The surface this nanobody covers on the antitermination protein from Enterobacterales is made of helices and neighbouring loops, with hydrophobic side chains lying among charged ones. Every structure and binding outcome here comes from computation, and nothing has been measured.

Target sequence: MHDMYEVLDRWGAWAAADNSGVDWQPIAAGFKGLLPHGKKIRLQCDDDEGIMIDGCVARLYKYKPDEYELIIAHFVIGISLRSIAKRRRCSDGTIRKQLQTALGFINGVMYMLK

Starting nanobody: QVQLVESGGGLVQPGGSLRLSCAASGFTLSDYIMIWVRQAPGKGPEWIAYIGRTIPYIRDDSTKGRFTISRDNAKNTLYLQMTSLKPEDTALYYCARIDRVRIGSLYRGPGTQVTVSS

A model of the two together, with the target as the first chain:
Amino acid sequence: MHDMYEVLDRWGAWAAADNSGVDWQPIAAGFKGLLPHGKKIRLQCDDDEGIMIDGCVARLYKYKPDEYELIIAHFVIGISLRSIAKRRRCSDGTIRKQLQTALGFINGVMYMLK
Amino acid sequence: QVQLVESGGGLVQPGGSLRLSCAASGFTLSDYIMIWVRQAPGKGPEWIAYIGRTIPYIRDDSTKGRFTISRDNAKNTLYLQMTSLKPEDTALYYCARIDRVRIGSLYRGPGTQVTVSS
Repeated sequence: MHDMYEVLDRWGAWAAADNSGVDWQPIAAGFKGLLPHGKKIRLQCDDDEGIMIDGCVARLYKYKPDEYELIIAHFVIGISLRSIAKRRRCSDGTIRKQLQTALGFINGVMYMLK
Repeated sequence: QVQLVESGGGLVQPGGSLRLSCAASGFTLSDYIMIWVRQAPGKGPEWIAYIGRTIPYIRDDSTKGRFTISRDNAKNTLYLQMTSLKPEDTALYYCARIDRVRIGSLYRGPGTQVTVSS
């Protein structure tokens, strides 16, 4: 399996994108404009991979809601790990460890779906 | 069903303050990640504040500490307190709920207009 961080980064860019464009309903597709300031334009995964990863991340909520929030905050909304650590009053190392645990969970769910 | 209604916008002079409200119905605010987003005319949407289940985040680079997000669980209402307003803060402000099943989807309200002008 390739770098799960890059997999989630592409998924996060896909999840944040406004793919509907003209949808005026209460539900808007994507978070276009929520990408981190100062970061380069991120590559996106395709729709099939995005939908699959959505399901894997949604399953994380059931077991580890703090790790789920970490994934959304960092990859979809674009909040830095340092900022998350400060708000949670923990070290950068603690957040990086939680991130690796969350990535491992998502990787495991993805493997079982194959 | 799920509904978000923003209020509290209006015309204000530079340096002024406003408190925006987002009244939620059909769900409990504290169970979801909620965000405030703004969109100026001719520009893309920009997130400005985020509140998870317990911990708020404000985008520091665009607000410079002038905005505060909060939640009143008894009223099921989200707030954005804005101070020291500048003309570049002029935008449509709306709140949104991140969907827990389809991550890329939002529930959002129609928004409330904030206009900062002399």

Residues are numbered sequentially along each chain, not by an antibody scheme. Each step alters the working design, the best one so far, and is compared with it.

What does R53Y, in the binder's CDR2 loop, do to the complex?

Result: The change is predicted to stabilize it greatly and enters the working design. Arg53 rests against target Pro65, whereas tyrosine lies against target Tyr61, Tyr68 and Glu69, keeping the backbone hydrogen bond to Glu69. Binder Tyr50 also gains a hydrogen bond to that glutamate. A broad ring probably suits this partly aromatic surface better than a flexible, charged chain.

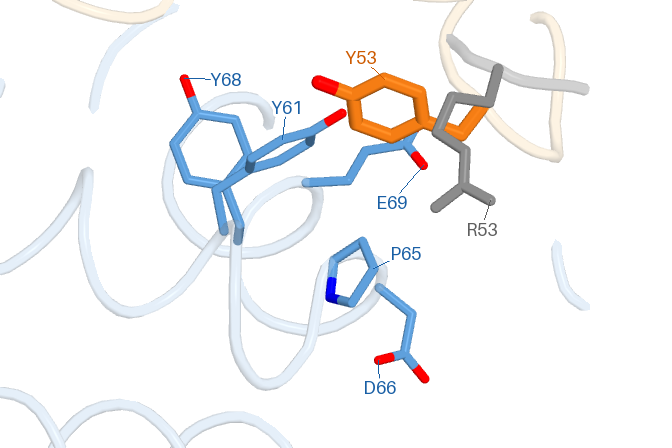
R53Y beside target Tyr61, Pro65, Tyr68 and Glu69, with the old side chain gray, the new one orange and target residues blue. Throughout, dashed lines are the polar contacts of just the one model drawn; the description keeps to bonds found in a majority of the models.

What happens when Y50V and P56I are made together in CDR2?

Result: The pair is predicted to stabilize the complex, and both changes are carried forward. Val50 keeps contact with target Ile77 but gives up tyrosine's contacts with Glu69, Ala73 and Ile79. Where Pro56 only grazes target Arg87, Ile56 makes a backbone hydrogen bond to it. Removing proline may free the backbone, though neither change can be credited alone.

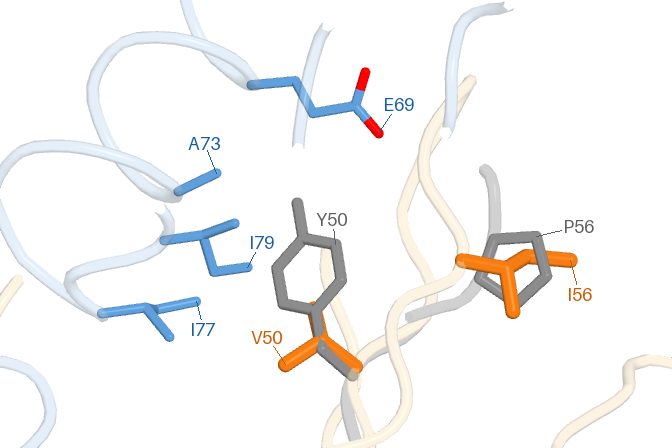
Y50V and P56I with target Glu69, Ala73, Ile77 and Ile79.

How does the same loop respond to T54Y with I56V?

Result: This step is predicted to destabilize the complex and is dropped. Tyr54 reaches target Pro65 and Asp66 but lacks threonine's side-chain hydrogen bonds to Glu69 and Arg88. Val56 loses the backbone bond to target Arg87, and the binder shifts. The new packing apparently fails to repay the lost bonds.

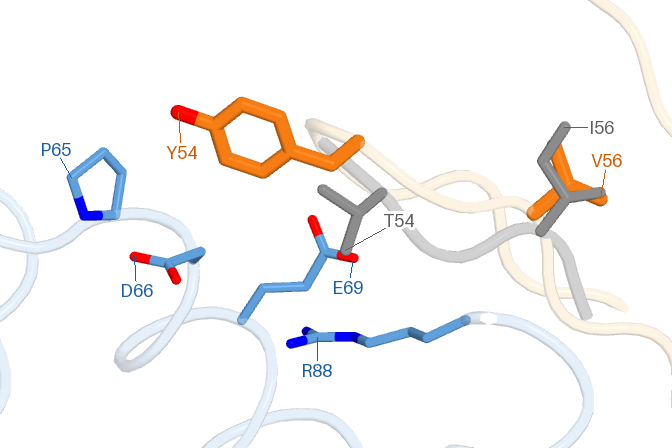
T54Y and I56V with target Pro65, Asp66, Glu69 and Arg88.

What follows from I33N in CDR1 with I55A in CDR2?

Result: A large destabilization is predicted, so the working design stands. Ile33 fits against target Tyr68, Glu69 and Ile72, while asparagine merely brushes the first two. Ala55 no longer reaches target Ile84, the binder moves, and its Thr54 loses its side-chain hydrogen bonds. Both changes remove hydrophobic bulk, a likely cause.

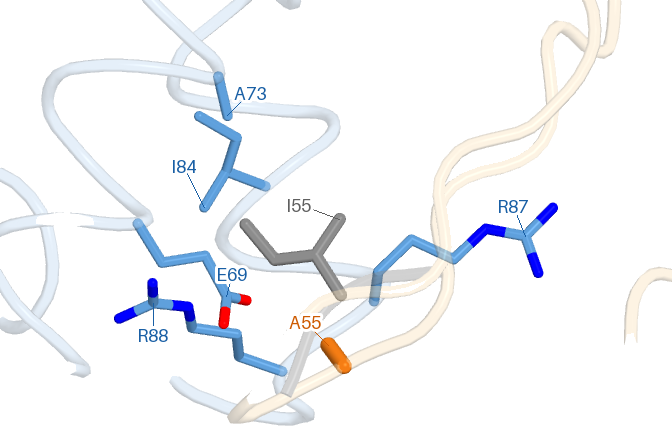
I55A among target Glu69, Ile84, Arg87 and Arg88.

How does I33F fare alongside R100G in CDR3?

Result: Together they are predicted to destabilize the complex severely and are discarded. In the working design, Ile33 and Arg100 both meet target Tyr68. The variant cannot be placed reliably on the target, so its contacts offer no explanation.

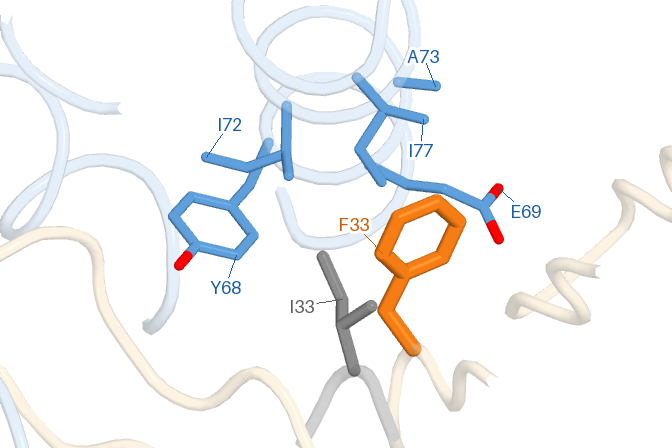
I33F near target Tyr68, Glu69 and Ile72.

What does R100E do on its own?

Result: It is predicted to destabilize the complex greatly, and Arg100 stays. Arginine lies against target Tyr61 and Tyr68, but glutamate keeps only Tyr61, which also gains a backbone hydrogen bond with binder Asp31. Aromatic faces tend to favor a long, positive side chain over a shorter, negative one, which may explain the cost.

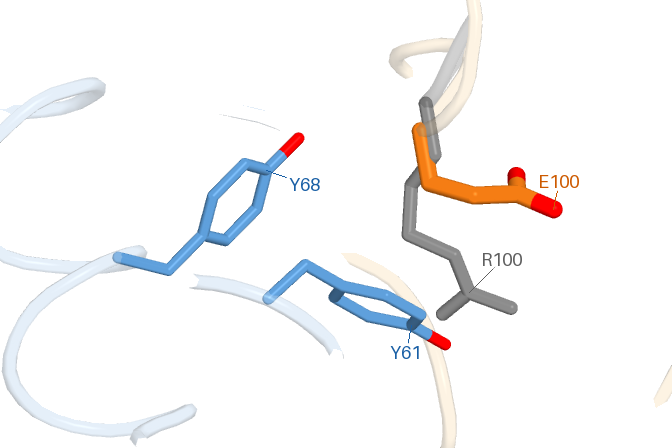
R100E beside target Tyr61 and Tyr68.

Further along CDR3, what comes of R102N with Y107M?

Result: The prediction is a less stable complex, so neither is kept. Binder position 102 makes only glancing contact either way, while Tyr107 rests on target Pro26 and methionine finds no lasting partner. The binder also shifts, losing CDR2 hydrogen bonds to target Glu69 and Arg88. Losing the ring against proline may contribute.

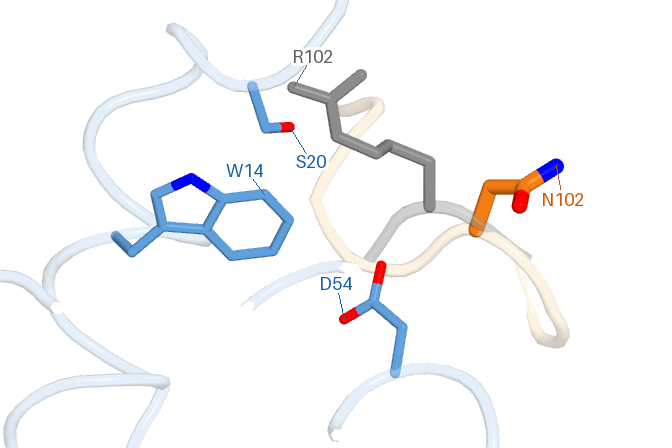
R102N near target Trp14, Ser20 and Asp54.

Back in CDR2, what is the effect of I55V?

Result: This change is predicted to destabilize the complex and is set aside. Valine, one carbon smaller, meets target Arg87 and Arg88 but loses isoleucine's contact with Ile84 and backbone bond to Glu69. Binder Thr54 also loses its bonds to that glutamate, although binder Tyr57 gains one. Isoleucine's reach seems to help seat the loop.

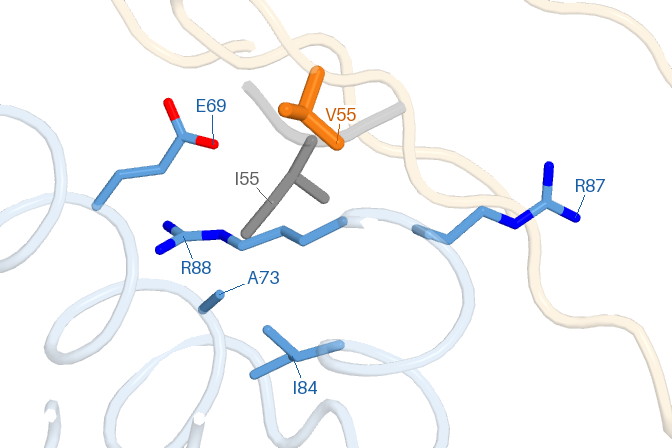
I55V among target Glu69, Ile84, Arg87 and Arg88.

What if Y53R is combined with Y57E?

Result: The combination is predicted to destabilize the complex, and both tyrosines remain. Arg53 forms a salt bridge with target Asp66, and Glu57 forms one with target Arg87. However, the ring contacts with target Tyr61 and Tyr68 disappear, and binder Ile55 leaves target Ile84 and Arg88. Charged groups pay to shed water, so these bridges may be worth less than the packing they replace.

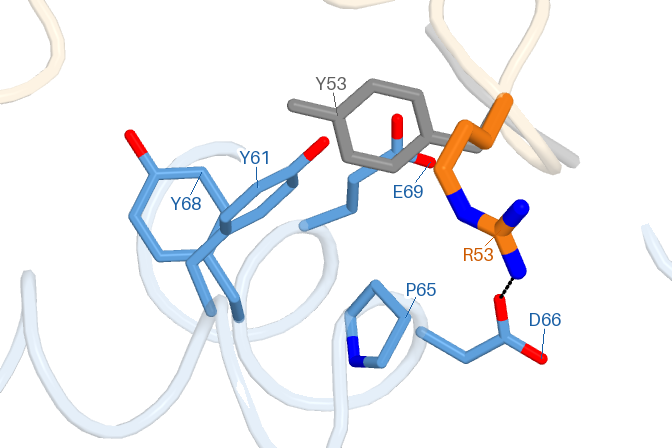
Y53R beside target Tyr61, Asp66, Tyr68 and Glu69.

How does R59I, at the end of CDR2, turn out?

Result: Destabilization is predicted, leaving the working design as it is. Arg59 hardly reaches target Leu35, while isoleucine settles against target Ile77. That added hydrophobic contact does not explain the outcome.

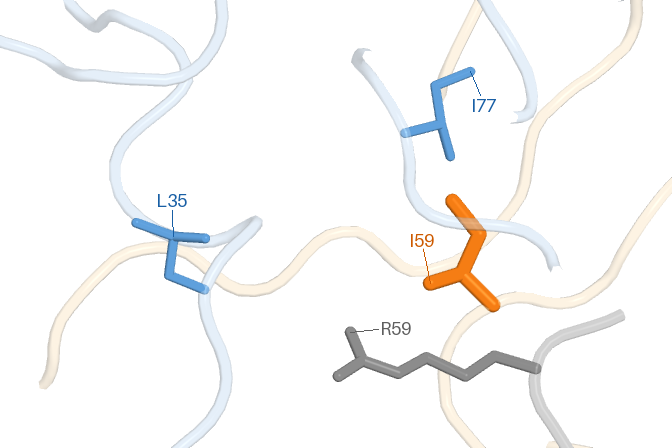
R59I with target Leu35 and Ile77.

What do Y57S in CDR2 and I103D in CDR3 do together?

Result: They are predicted to destabilize the complex greatly and are not adopted. No trustworthy arrangement emerges for the variant. In the working design, Tyr57 covers target Ile79, Ser83 and Arg87, and Ile103 nestles against target Trp11, Asp54 and Ile72. Aspartate would plausibly be unwelcome in that largely hydrophobic spot beside another acid, but its effect is not isolated.

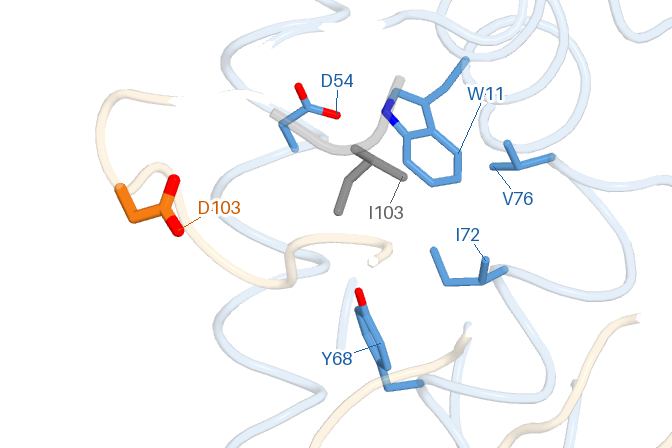
I103D, laid onto the earlier design's pose, with target Trp11, Asp54 and Ile72.

At the next CDR3 position, what does G104I bring?

Result: The change is predicted to destabilize the complex, so glycine stays. Gly104 only skims the target, whereas isoleucine contacts target Ala15 and makes a backbone hydrogen bond to Asp54. These gains do not account for the result; perhaps the loop needs glycine's conformational freedom.

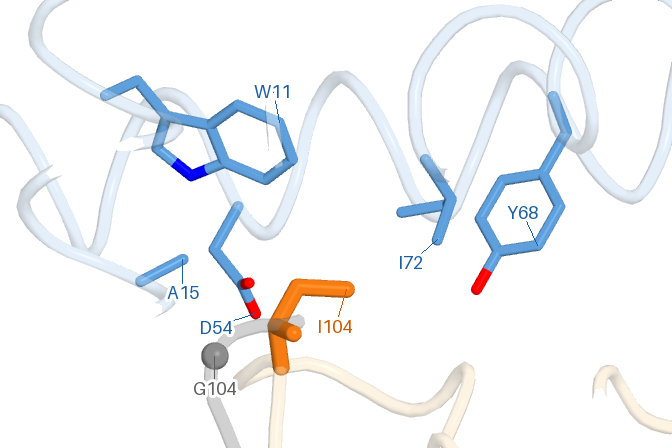
G104I, with the old binder laid onto the new pose, near target Trp11, Ala15 and Asp54.

Where does G52S in CDR2 with I98L in CDR3 lead?

Result: A strongly destabilized complex is predicted, and both changes are dropped. Ser52 adds a hydrogen bond to target Glu69, which glycine scarcely meets. Leu98 keeps target Ile72 but loses isoleucine's contacts with Phe31 and Ile77, and binder Ile33 and Tyr53 come away from target Tyr68. Either crowding by serine or leucine's different branching could be responsible.

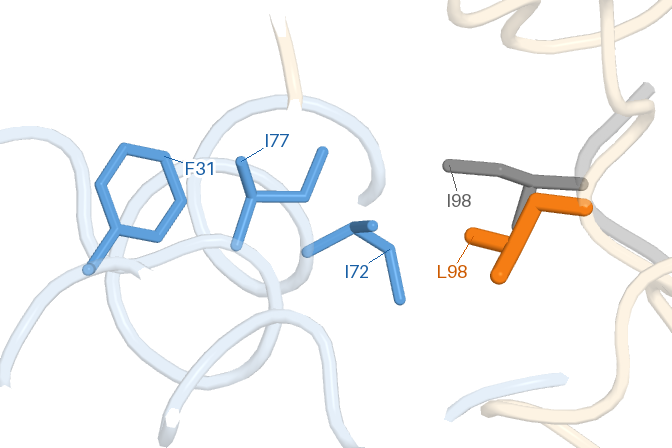
I98L among target Phe31, Ile72 and Ile77.

What about D31Y in CDR1 with S105H in CDR3?

Result: This pair is predicted to destabilize the complex and is left out. Before and after, binder positions 31 and 105 only graze target Tyr61 and Ala29, respectively. Binder Trp47 gains target Pro36 while binder Arg100 loses target Tyr68, so the cost may be indirect.

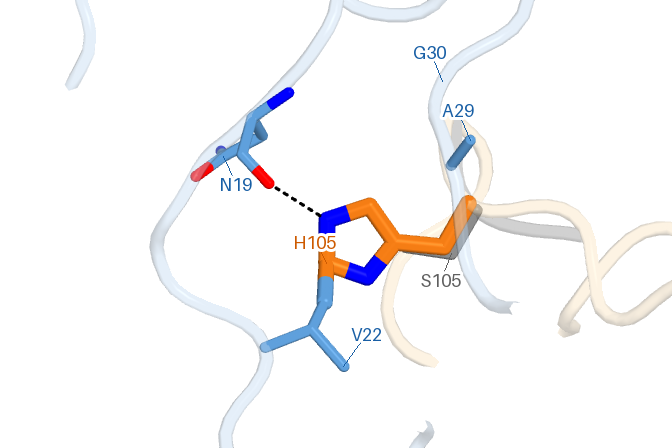
S105H near target Asn19, Val22, Ala29 and Gly30.

How do Y53H and Y57N in CDR2 affect the complex?

Result: They are predicted to destabilize it, and the working design holds. His53 retains the backbone bond to target Glu69 but none of tyrosine's packing. Asn57 keeps target Ile79 and hydrogen-bonds to Ser83, yet loses Arg87. The smaller side chains probably cover these patches less well.

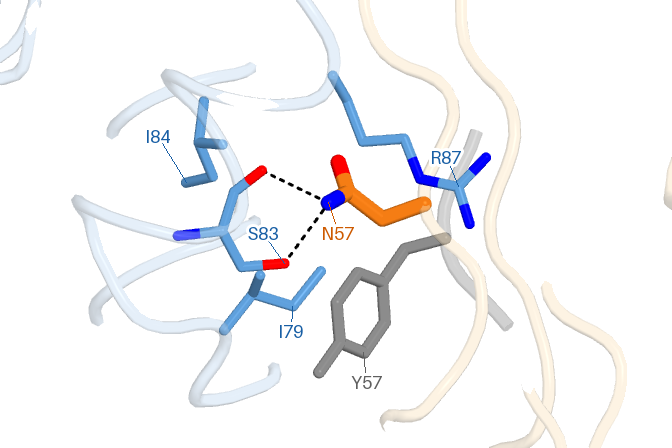
Y57N beside target Ile79, Ser83 and Arg87.

What happens with Y57K alone?

Result: Lysine is predicted to destabilize the complex and is not kept. It contacts target Ile79 and hydrogen-bonds to Ser83, but brings a positive charge near Arg87. Repulsion may contribute, although loss of the ring is what all the variants at binder position 57 share.

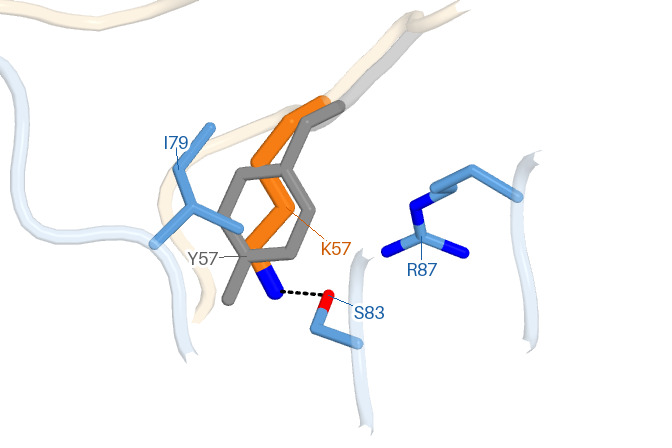
Y57K beside target Ile79, Ser83 and Arg87.

The best design overall carries R53Y, Y50V and P56I. It is predicted to form a far more stable complex than the starting nanobody, with moderate confidence in the modelled interface.

Final sequence: QVQLVESGGGLVQPGGSLRLSCAASGFTLSDYIMIWVRQAPGKGPEWIAVIGYTIIYIRDDSTKGRFTISRDNAKNTLYLQMTSLKPEDTALYYCARIDRVRIGSLYRGPGTQVTVSS

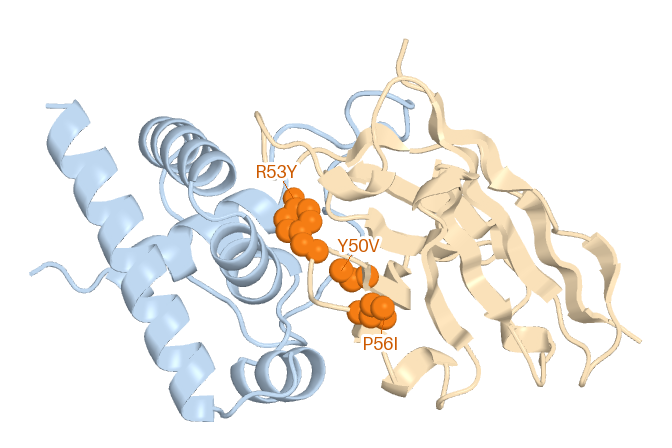
The whole final complex, with the target pale blue, the binder pale orange and side chains that differ from the start as orange spheres.

Against this target, the predictions favor a CDR2 with tyrosine at 53 against target Tyr61 and Tyr68, and another at 57 over target Ile79 and Arg87. Between them, binder Thr54 supplies hydrogen bonds to target Glu69 and Arg88, and binder Ile55 reaches target Ile84. The binder's Val50 and Ile56 are favored as a pair.

Elsewhere, the predictions favor binder Arg100 against the target's tyrosines, and glycine at 104. Isoleucines at binder positions 33, 98 and 103 surround target Ile72 and appear worth keeping, though each is changed only in a pair. The predictions argue against trimming these hydrophobic side chains, putting an acid at 100, or trading aromatic packing for a new salt bridge or hydrogen bond.